# Design review: a nanobody against anti-sigma F factor

The surface of anti-sigma F factor covered by this nanobody combined a stretch of beta sheet with neighbouring helices and loops. It was rich in acidic side chains, with an arginine and several hydrophobic residues among them. All structures and binding effects described here were predicted by computation, and none was measured in a laboratory.

Target sequence: MKNELTLSFLAIEENEALARMAMTCFITPLDPTLEEISEFKTIVSEAVTNAIIHGYECDGKSLVTIHATIEDRLIKMTVKDEGMGIFDVEQAMEPMFTTKPQMERSGMGFTIMESFADCIRVDSTLGAGTIVTFEKNFSPVTEVSRMR

Starting nanobody: QVQLQESGGGLVQPGGSLRLSCAASGFTIGDYAMSWVRQAPGEGREWVSYISGGGRRTYYADSVKGRFTIARDNVKNTLYLLMDSLKSDDTAVYYCARDKYYVIGKPDLDGIDVWGQGTQVTVSS

Predicted starting complex, target first:
């Protein structure tokens, strides 16, 4: 299977749900399990929320862009903002950085995304924005599901 | 000008050891993730090892895990690859590379924005 999508939307909180629903629809042809759908929704939700809230501070003017490709059962999804960027990406990705309750409410959610994605790649420059790329392999479709 | 210069390659017998060095100029090596990449004759480039800018993440390709060690000296602005228990299929040109990505999981070549010129490693009986 091969597919590709580009989606752009304004940095408003409502558009997290739009992006999550659109990307869930995008993976539907892979016939993912309920667990895989839940994990992917979480990745999209956290990544888009980071762009809207931490990248742009919900400015309602700037665009968040998702670019995604499917090759066989591998999705590669990039979430881009041109907002504030991350000063210390390595620190922001540390599990200890996300254990503070106030940071978790306003934090980056990378610990959760790390649990569900096979690979995360972050390109961020302070003042120039952030690009986060996620890779996720979906499990092969079982023989039982195909017998219907 | 941003540059990477590898050294320390050569001819070695199977089971032998080499230490590759990579001198960086034009940037501070500790501000970036760094990788070693190799290219065997007639083959594509294969990622070998990765170290994050802060050093908290290190990764190795399965083919070299347990035999190779990536290390960095920020004072000398130099990256190292310590290679032990070398095999004939380790024969390749080894490149030092700067990676723009902080990676969780498996590094690839897509983030590499600076390449060294390469140093030849030949493992031959």
């Amino acid at each position: 299977m091969k597919n590709e999508l580009t989606l752009s939307f304004l940095a408003i909180e409502e558009n997290e749900a739009l992006a999550r629903m659109a990307m869930t629809c995008f993976i539907t042809p892979l016939d993912p399990t309920l667990e895989e759908i839940s994990e992917f929704k979480t990745i999209v939700s956290e990544a888009v929320t980071n762009a809207i809230i931490h990248g742009y501070e919900c400015d309602g003017k700037s665009l968040v862009t998702i670019h995604a490709t499917i090759e066989d059962r591998l999705i590669k999804m990039t979430v881009k903002d041109e907002g504030m960027g991350i000063f210390d990406v390595e620190q922001a990705m540390e599990p200890m950085f996300t254990t503070k309750p106030q940071m978790e409410r306003s934090g980056m959610g990378f610990t959760i995304m790390e649990s569900f994605a096979d690979c995360i790649r972050v390109d961020s420059t302070l003042g120039a924005g952030t690009i986060v790329t996620f890779e996720k392999n979906f499990s092969p479709v079982t023989e039982v599901s195909r017998m219907r | 000008q941003v540059q990477l210069q590898e050294s320390g390659g050569g001819l070695v017998q199977p089971g032998g050891s080499l230490r590759l060095s990579c001198a960086a100029s034009g940037f501070t090596i500790g501000d970036y993730a760094m990788s070693w990449v190799r290219q065997a004759p007639g083959e594509g480039r294969e990622w070998v090892s990765y170290i994050s800018g802060g050093g908290r993440r290190t990764y190795y390709a399965d083919s070299v895990k347990g035999r190779f060690t990536i290390a960095r000296d920020n004072v000398k602005n130099t990256l190292y690859l310590l290679m032990d228990s070398l095999k004939s299929d380790d024969t390749a040109v080894y490149y030092c590379a700067r990676d723009k990505y902080y990676v969780i999981g498996k590094p690839d070549l897509d983030g590499i924005d600076v390449w060294g010129q390469g140093t030849q490693v030949t493992v031959s009986s």

Residues are numbered sequentially along each chain, not by an antibody scheme. Each mutant was built on, and compared with, the best design up to that point, called the working design.

## Asp108 to Leu

Asp108, in the binder's CDR3 loop, formed a salt bridge with target Arg121 and lay near the like-charged target Glu135. When leucine replaced it, predicted binding went down sharply. The mutant had no reliable pose and was set aside. Losing the salt bridge probably outweighed any relief from repulsion.

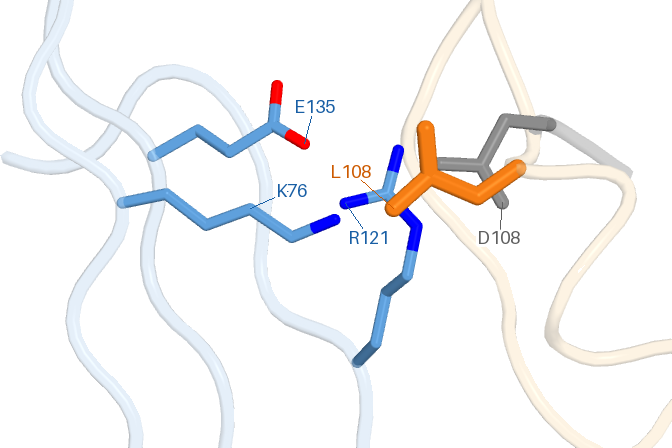
Asp108 to Leu on the earlier pose near target Lys76, Arg121 and Glu135, with the old side chain gray, the new one orange and target residues blue. The close-ups each come from a single predicted structure, whose polar contacts are dashed; the text follows the consensus of the predictions, so the two can differ.

## Arg56 to Gln and Tyr102 to Asp

These swaps came together. Arg56 in CDR2 lay against target Glu90 and Glu94, with a backbone hydrogen bond to Glu90. Tyr102 in CDR3 rested on target Val89, Glu90 and Met93 and paired its backbone with that of target Val122. The two swaps greatly weakened modelled binding and were dropped. No dependable pose emerged. Removing a positive charge and an aromatic ring while adding an acid plausibly suited this acidic patch poorly, though the effects could not be separated.

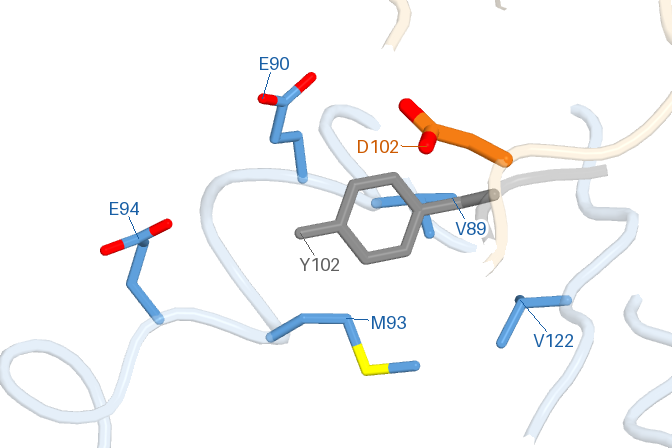
Tyr102 to Asp on the earlier pose, with target Val89, Glu90, Met93, Glu94 and Val122.

## Lys106 to Arg

Lys106 in CDR3 made a backbone hydrogen bond to target Arg121. Given arginine here, the mutant was expected to surpass the working design in binding, and the swap was carried forward. Arg106 kept the hydrogen bond and added a salt bridge to target Glu135. That pairing apparently outweighed bringing a positive charge close to Arg121.

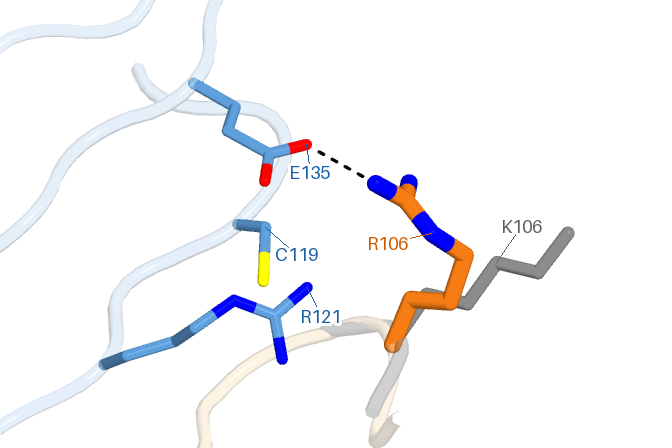
Lys106 to Arg, with target Cys119, Arg121 and Glu135.

## Tyr102 to Ile

Binder Tyr102, which covered target Val89, Glu90 and Met93, was now changed alone. With isoleucine, predicted binding was far worse, so tyrosine stayed. The mutant could not be placed with confidence. A shorter, branched side chain probably could not reproduce the ring's broad contact, despite being hydrophobic.

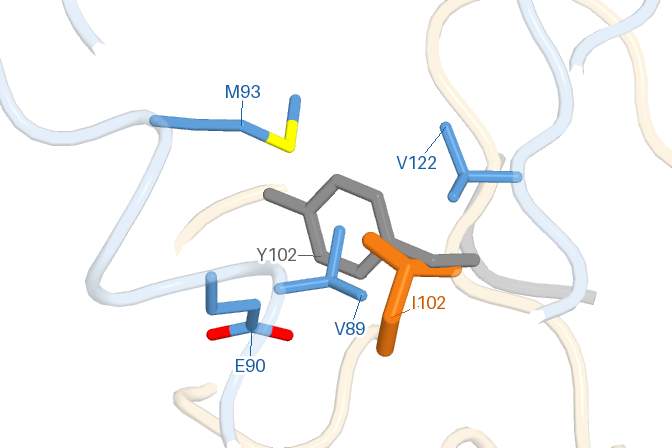
Tyr102 to Ile, with target Val89, Glu90, Met93 and Val122.

## Arg56 to Gly

In the working design, Arg56 leaned on target Glu90 and made a backbone hydrogen bond to it. Carrying glycine instead, the binder was predicted to bind much less readily, and the swap was discarded. Its pose was uncertain. Glycine removed both packing surface and positive charge, and may also have loosened CDR2.

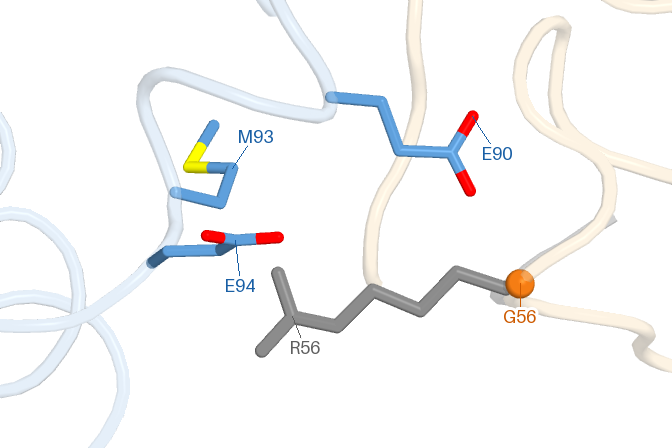
Arg56 to Gly on the earlier pose, with target Glu90, Met93 and Glu94.

## Gly53 to His

Gly53 in CDR2 only grazed target Glu90. When histidine was introduced, computed binding went up, and this mutant became the working design. His53 also made only glancing contact with Glu90, while binder Ile104 lost its packing against target Met93. These contacts did not explain the gain.

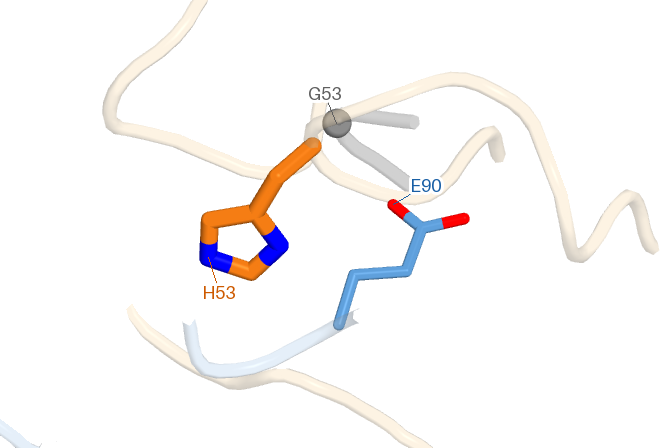
Gly53 to His, with target Glu90.

## Arg57 to Thr

Arg57 in CDR2 formed a salt bridge with target Glu114. The swap to threonine severely weakened predicted binding and was not kept. Thr57 had no consistent contact with the target. Binder Arg56 gained a salt bridge to target Glu90 and binder Ile104 regained target Met93, but these apparently could not replace the lost charge pair.

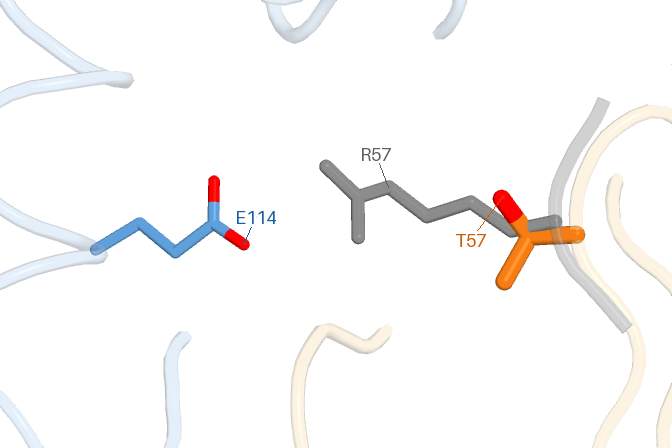
Arg57 to Thr, with target Glu114.

## Asp108 to Trp

Binder Asp108 still held its salt bridge to target Arg121. Given tryptophan, the mutant was expected to fall far short of the working design, and aspartate remained. As with leucine, no trustworthy pose was found. Both hydrophobic replacements pointed to the negative charge as the likely requirement.

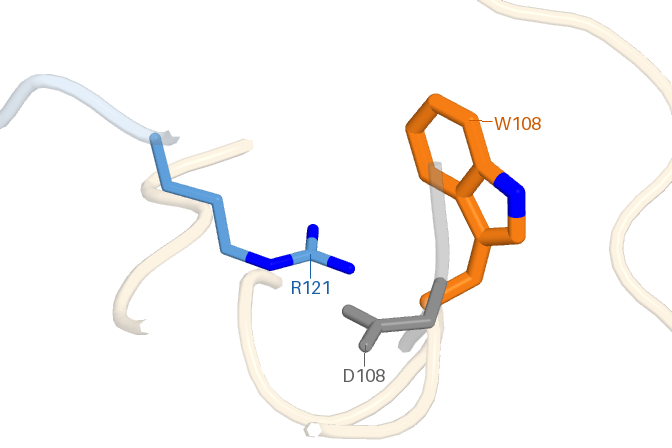
Asp108 to Trp on the earlier pose, with target Arg121.

## Ile104 to Glu

Ile104 in CDR3 sat against target Glu114 and Ile120, sharing a backbone-to-backbone hydrogen bond with the latter. Under the swap to glutamate, modelled binding was much worse, so isoleucine was retained. The binding geometry was unresolved. An acid here would probably repel Glu114 and make a poor partner for the nonpolar Ile120.

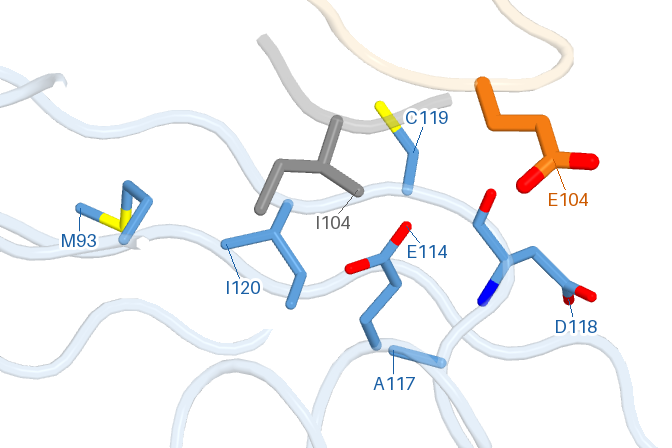
Ile104 to Glu on the earlier pose, with target Met93, Glu114, Ala117, Asp118, Cys119 and Ile120.

## Val103 to Phe

Val103 in CDR3 lightly brushed target Cys119, Ile120 and Arg121. With phenylalanine, the binder was predicted to bind far less readily, and the swap was rejected. The ring pressed against Cys119 and Arg121, and salt bridges formed from binder Lys100 to target Asp123 and from binder Asp110 to Arg121. However, binder Arg106 lost its backbone hydrogen bond to Arg121. The extra bulk may have disturbed an arrangement worth more than the added contacts.

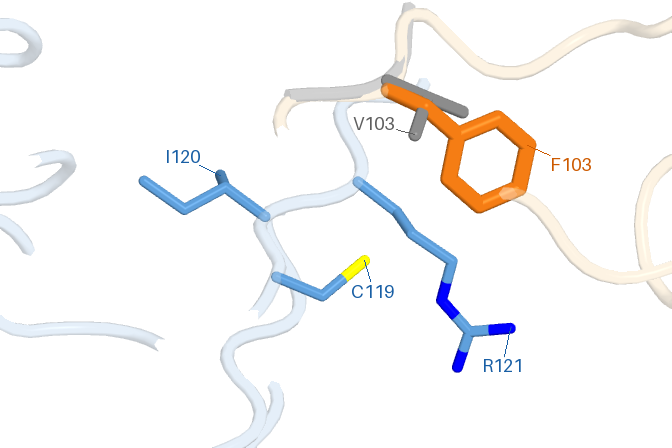
Val103 to Phe, with target Cys119, Ile120 and Arg121.

## Ile104 to Tyr

Binder Ile104, seated on target Glu114 and Ile120, was next exchanged for an aromatic residue. Tyrosine weakened computed binding and was not adopted. It preserved both contacts and the backbone bond to Ile120, leaving no obvious cause. Taken with the glutamate result, this suggested a site suited to a compact, nonpolar side chain.

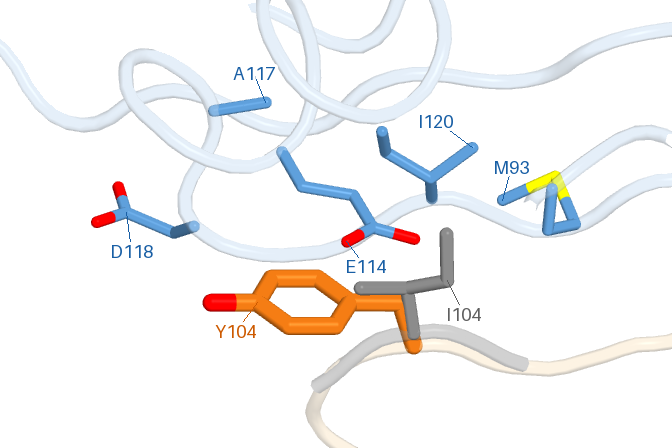
Ile104 to Tyr, with target Met93, Glu114, Ala117, Asp118 and Ile120.

## Tyr102 to Trp

Binder Tyr102 linked the helical patch of target Val89, Glu90 and Met93 to the strand at Val122. Given tryptophan, the mutant was expected to bind far less well than the working design, which stood unchanged. Trp102 kept the backbone bond and touched Val89, Met93 and Val122, but no longer Glu90. Since isoleucine had also fared badly, tyrosine's particular shape, and perhaps its hydroxyl, seemed to matter more than hydrophobic bulk.

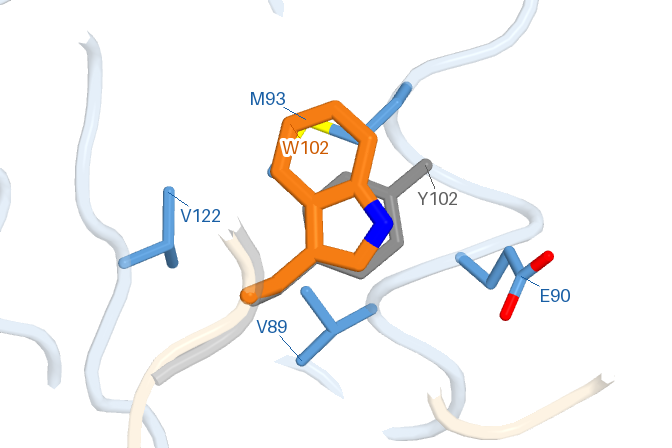
Tyr102 to Trp, with target Val89, Glu90, Met93 and Val122.

## Gly54 to His and Tyr101 to Ile

Gly54 in CDR2 made a backbone hydrogen bond to target Glu90, and Tyr101 in CDR3 lay across target Arg121 and Asp123. Under the paired swaps, predicted binding was better, and both entered the working design. His54 kept the backbone bond, packed against target Asp88 and Glu90, and hydrogen-bonded to Asp88. Ile101 retained the tyrosine's partners, and binder Lys100 recovered its salt bridge to Asp123. The wider CDR2 contact may have helped, but neither swap was tested alone.

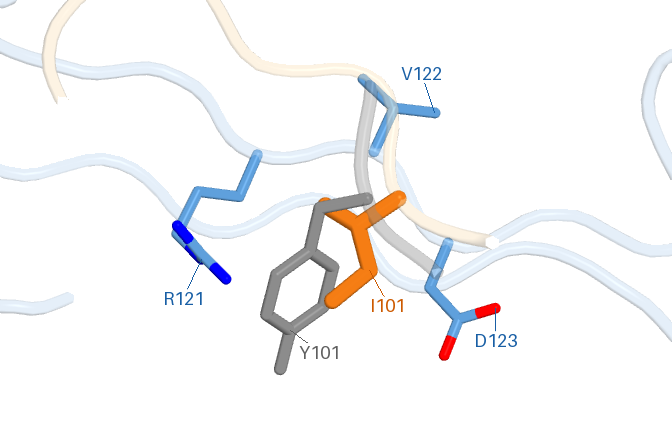
Tyr101 to Ile, with target Arg121, Val122 and Asp123.

## Lys100 to Tyr and Asp110 to Glu

In CDR3, Lys100 paired with target Asp123, whereas Asp110 had no lasting target contact. Bearing both swaps, the binder was modelled as binding much less readily, and neither was kept. The pose shifted, with Tyr100 just reaching target Val122 and Glu110 still unengaged. Binder His54 lost its packing against target Asp88, and binder Arg106 its salt bridge to target Glu135. These losses probably contributed, though neither swap could be singled out.

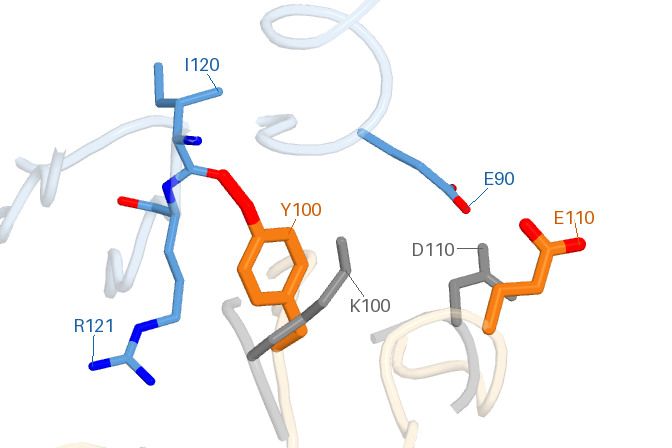
Lys100 to Tyr and Asp110 to Glu, with the old binder laid onto the new pose near target Glu90, Ile120 and Arg121.

## Val103 to Trp

Binder Val103 made only faint contact with target Cys119, Ile120 and Arg121. When tryptophan took its place, predicted binding went down, so valine stayed. Trp103 rested on Cys119 and Arg121, and binder Asp110 gained a salt bridge to Arg121. That arginine, however, lost its bonds to binder Arg106 and Asp108. As with phenylalanine, a large ring seemed to disrupt the surrounding polar network.

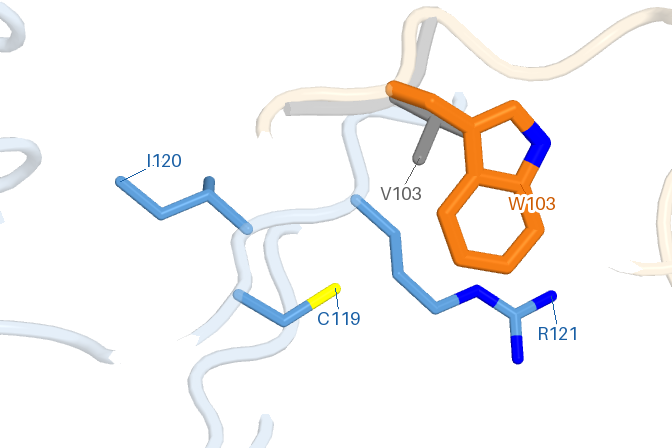
Val103 to Trp, with target Cys119, Ile120 and Arg121.

## The resulting design and the target's preferences

The best design overall combined Gly53 to His, Gly54 to His, Tyr101 to Ile and Lys106 to Arg. It was predicted to bind far better than the starting nanobody, with a confidently modelled interface.

Final sequence: QVQLQESGGGLVQPGGSLRLSCAASGFTIGDYAMSWVRQAPGEGREWVSYISHHGRRTYYADSVKGRFTIARDNVKNTLYLLMDSLKSDDTAVYYCARDKIYVIGRPDLDGIDVWGQGTQVTVSS

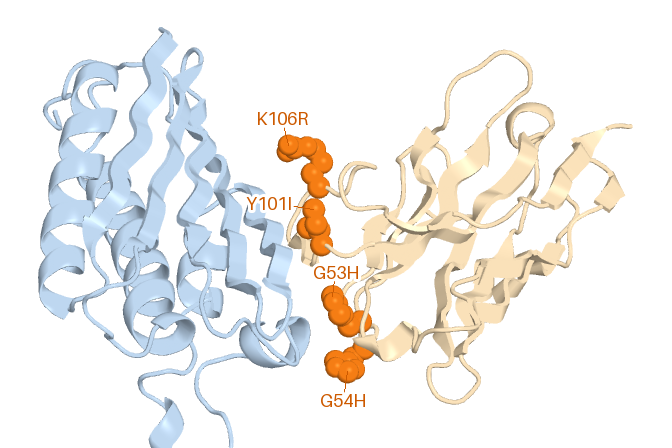
The whole final complex, with the target pale blue, the binder pale orange and side chains that differ from the start as orange spheres.

The predictions favored a CDR3 that bonded through its backbone to the target strand at Ile120 and Val122. On the binder, this worked best with tyrosine at 102 against the helical patch, a compact hydrophobe such as isoleucine at 104, and a small valine between them. Isoleucine at 101 was accommodated alongside histidine at 54.

They also favored complementary charges around that core: binder Arg57 with target Glu114, Lys100 with target Asp123, Arg106 with target Glu135, and Asp108 with target Arg121. In the final CDR2, Ser52, His53, His54 and Arg56 all hydrogen-bonded to target Glu90, while His54 reached target Asp88 and Arg56 formed a salt bridge with target Glu94.

The predictions argued against removing those charged partners, replacing binder Tyr102, placing an acid at 104, or putting large rings at 103 or 104, even where a ring added contacts.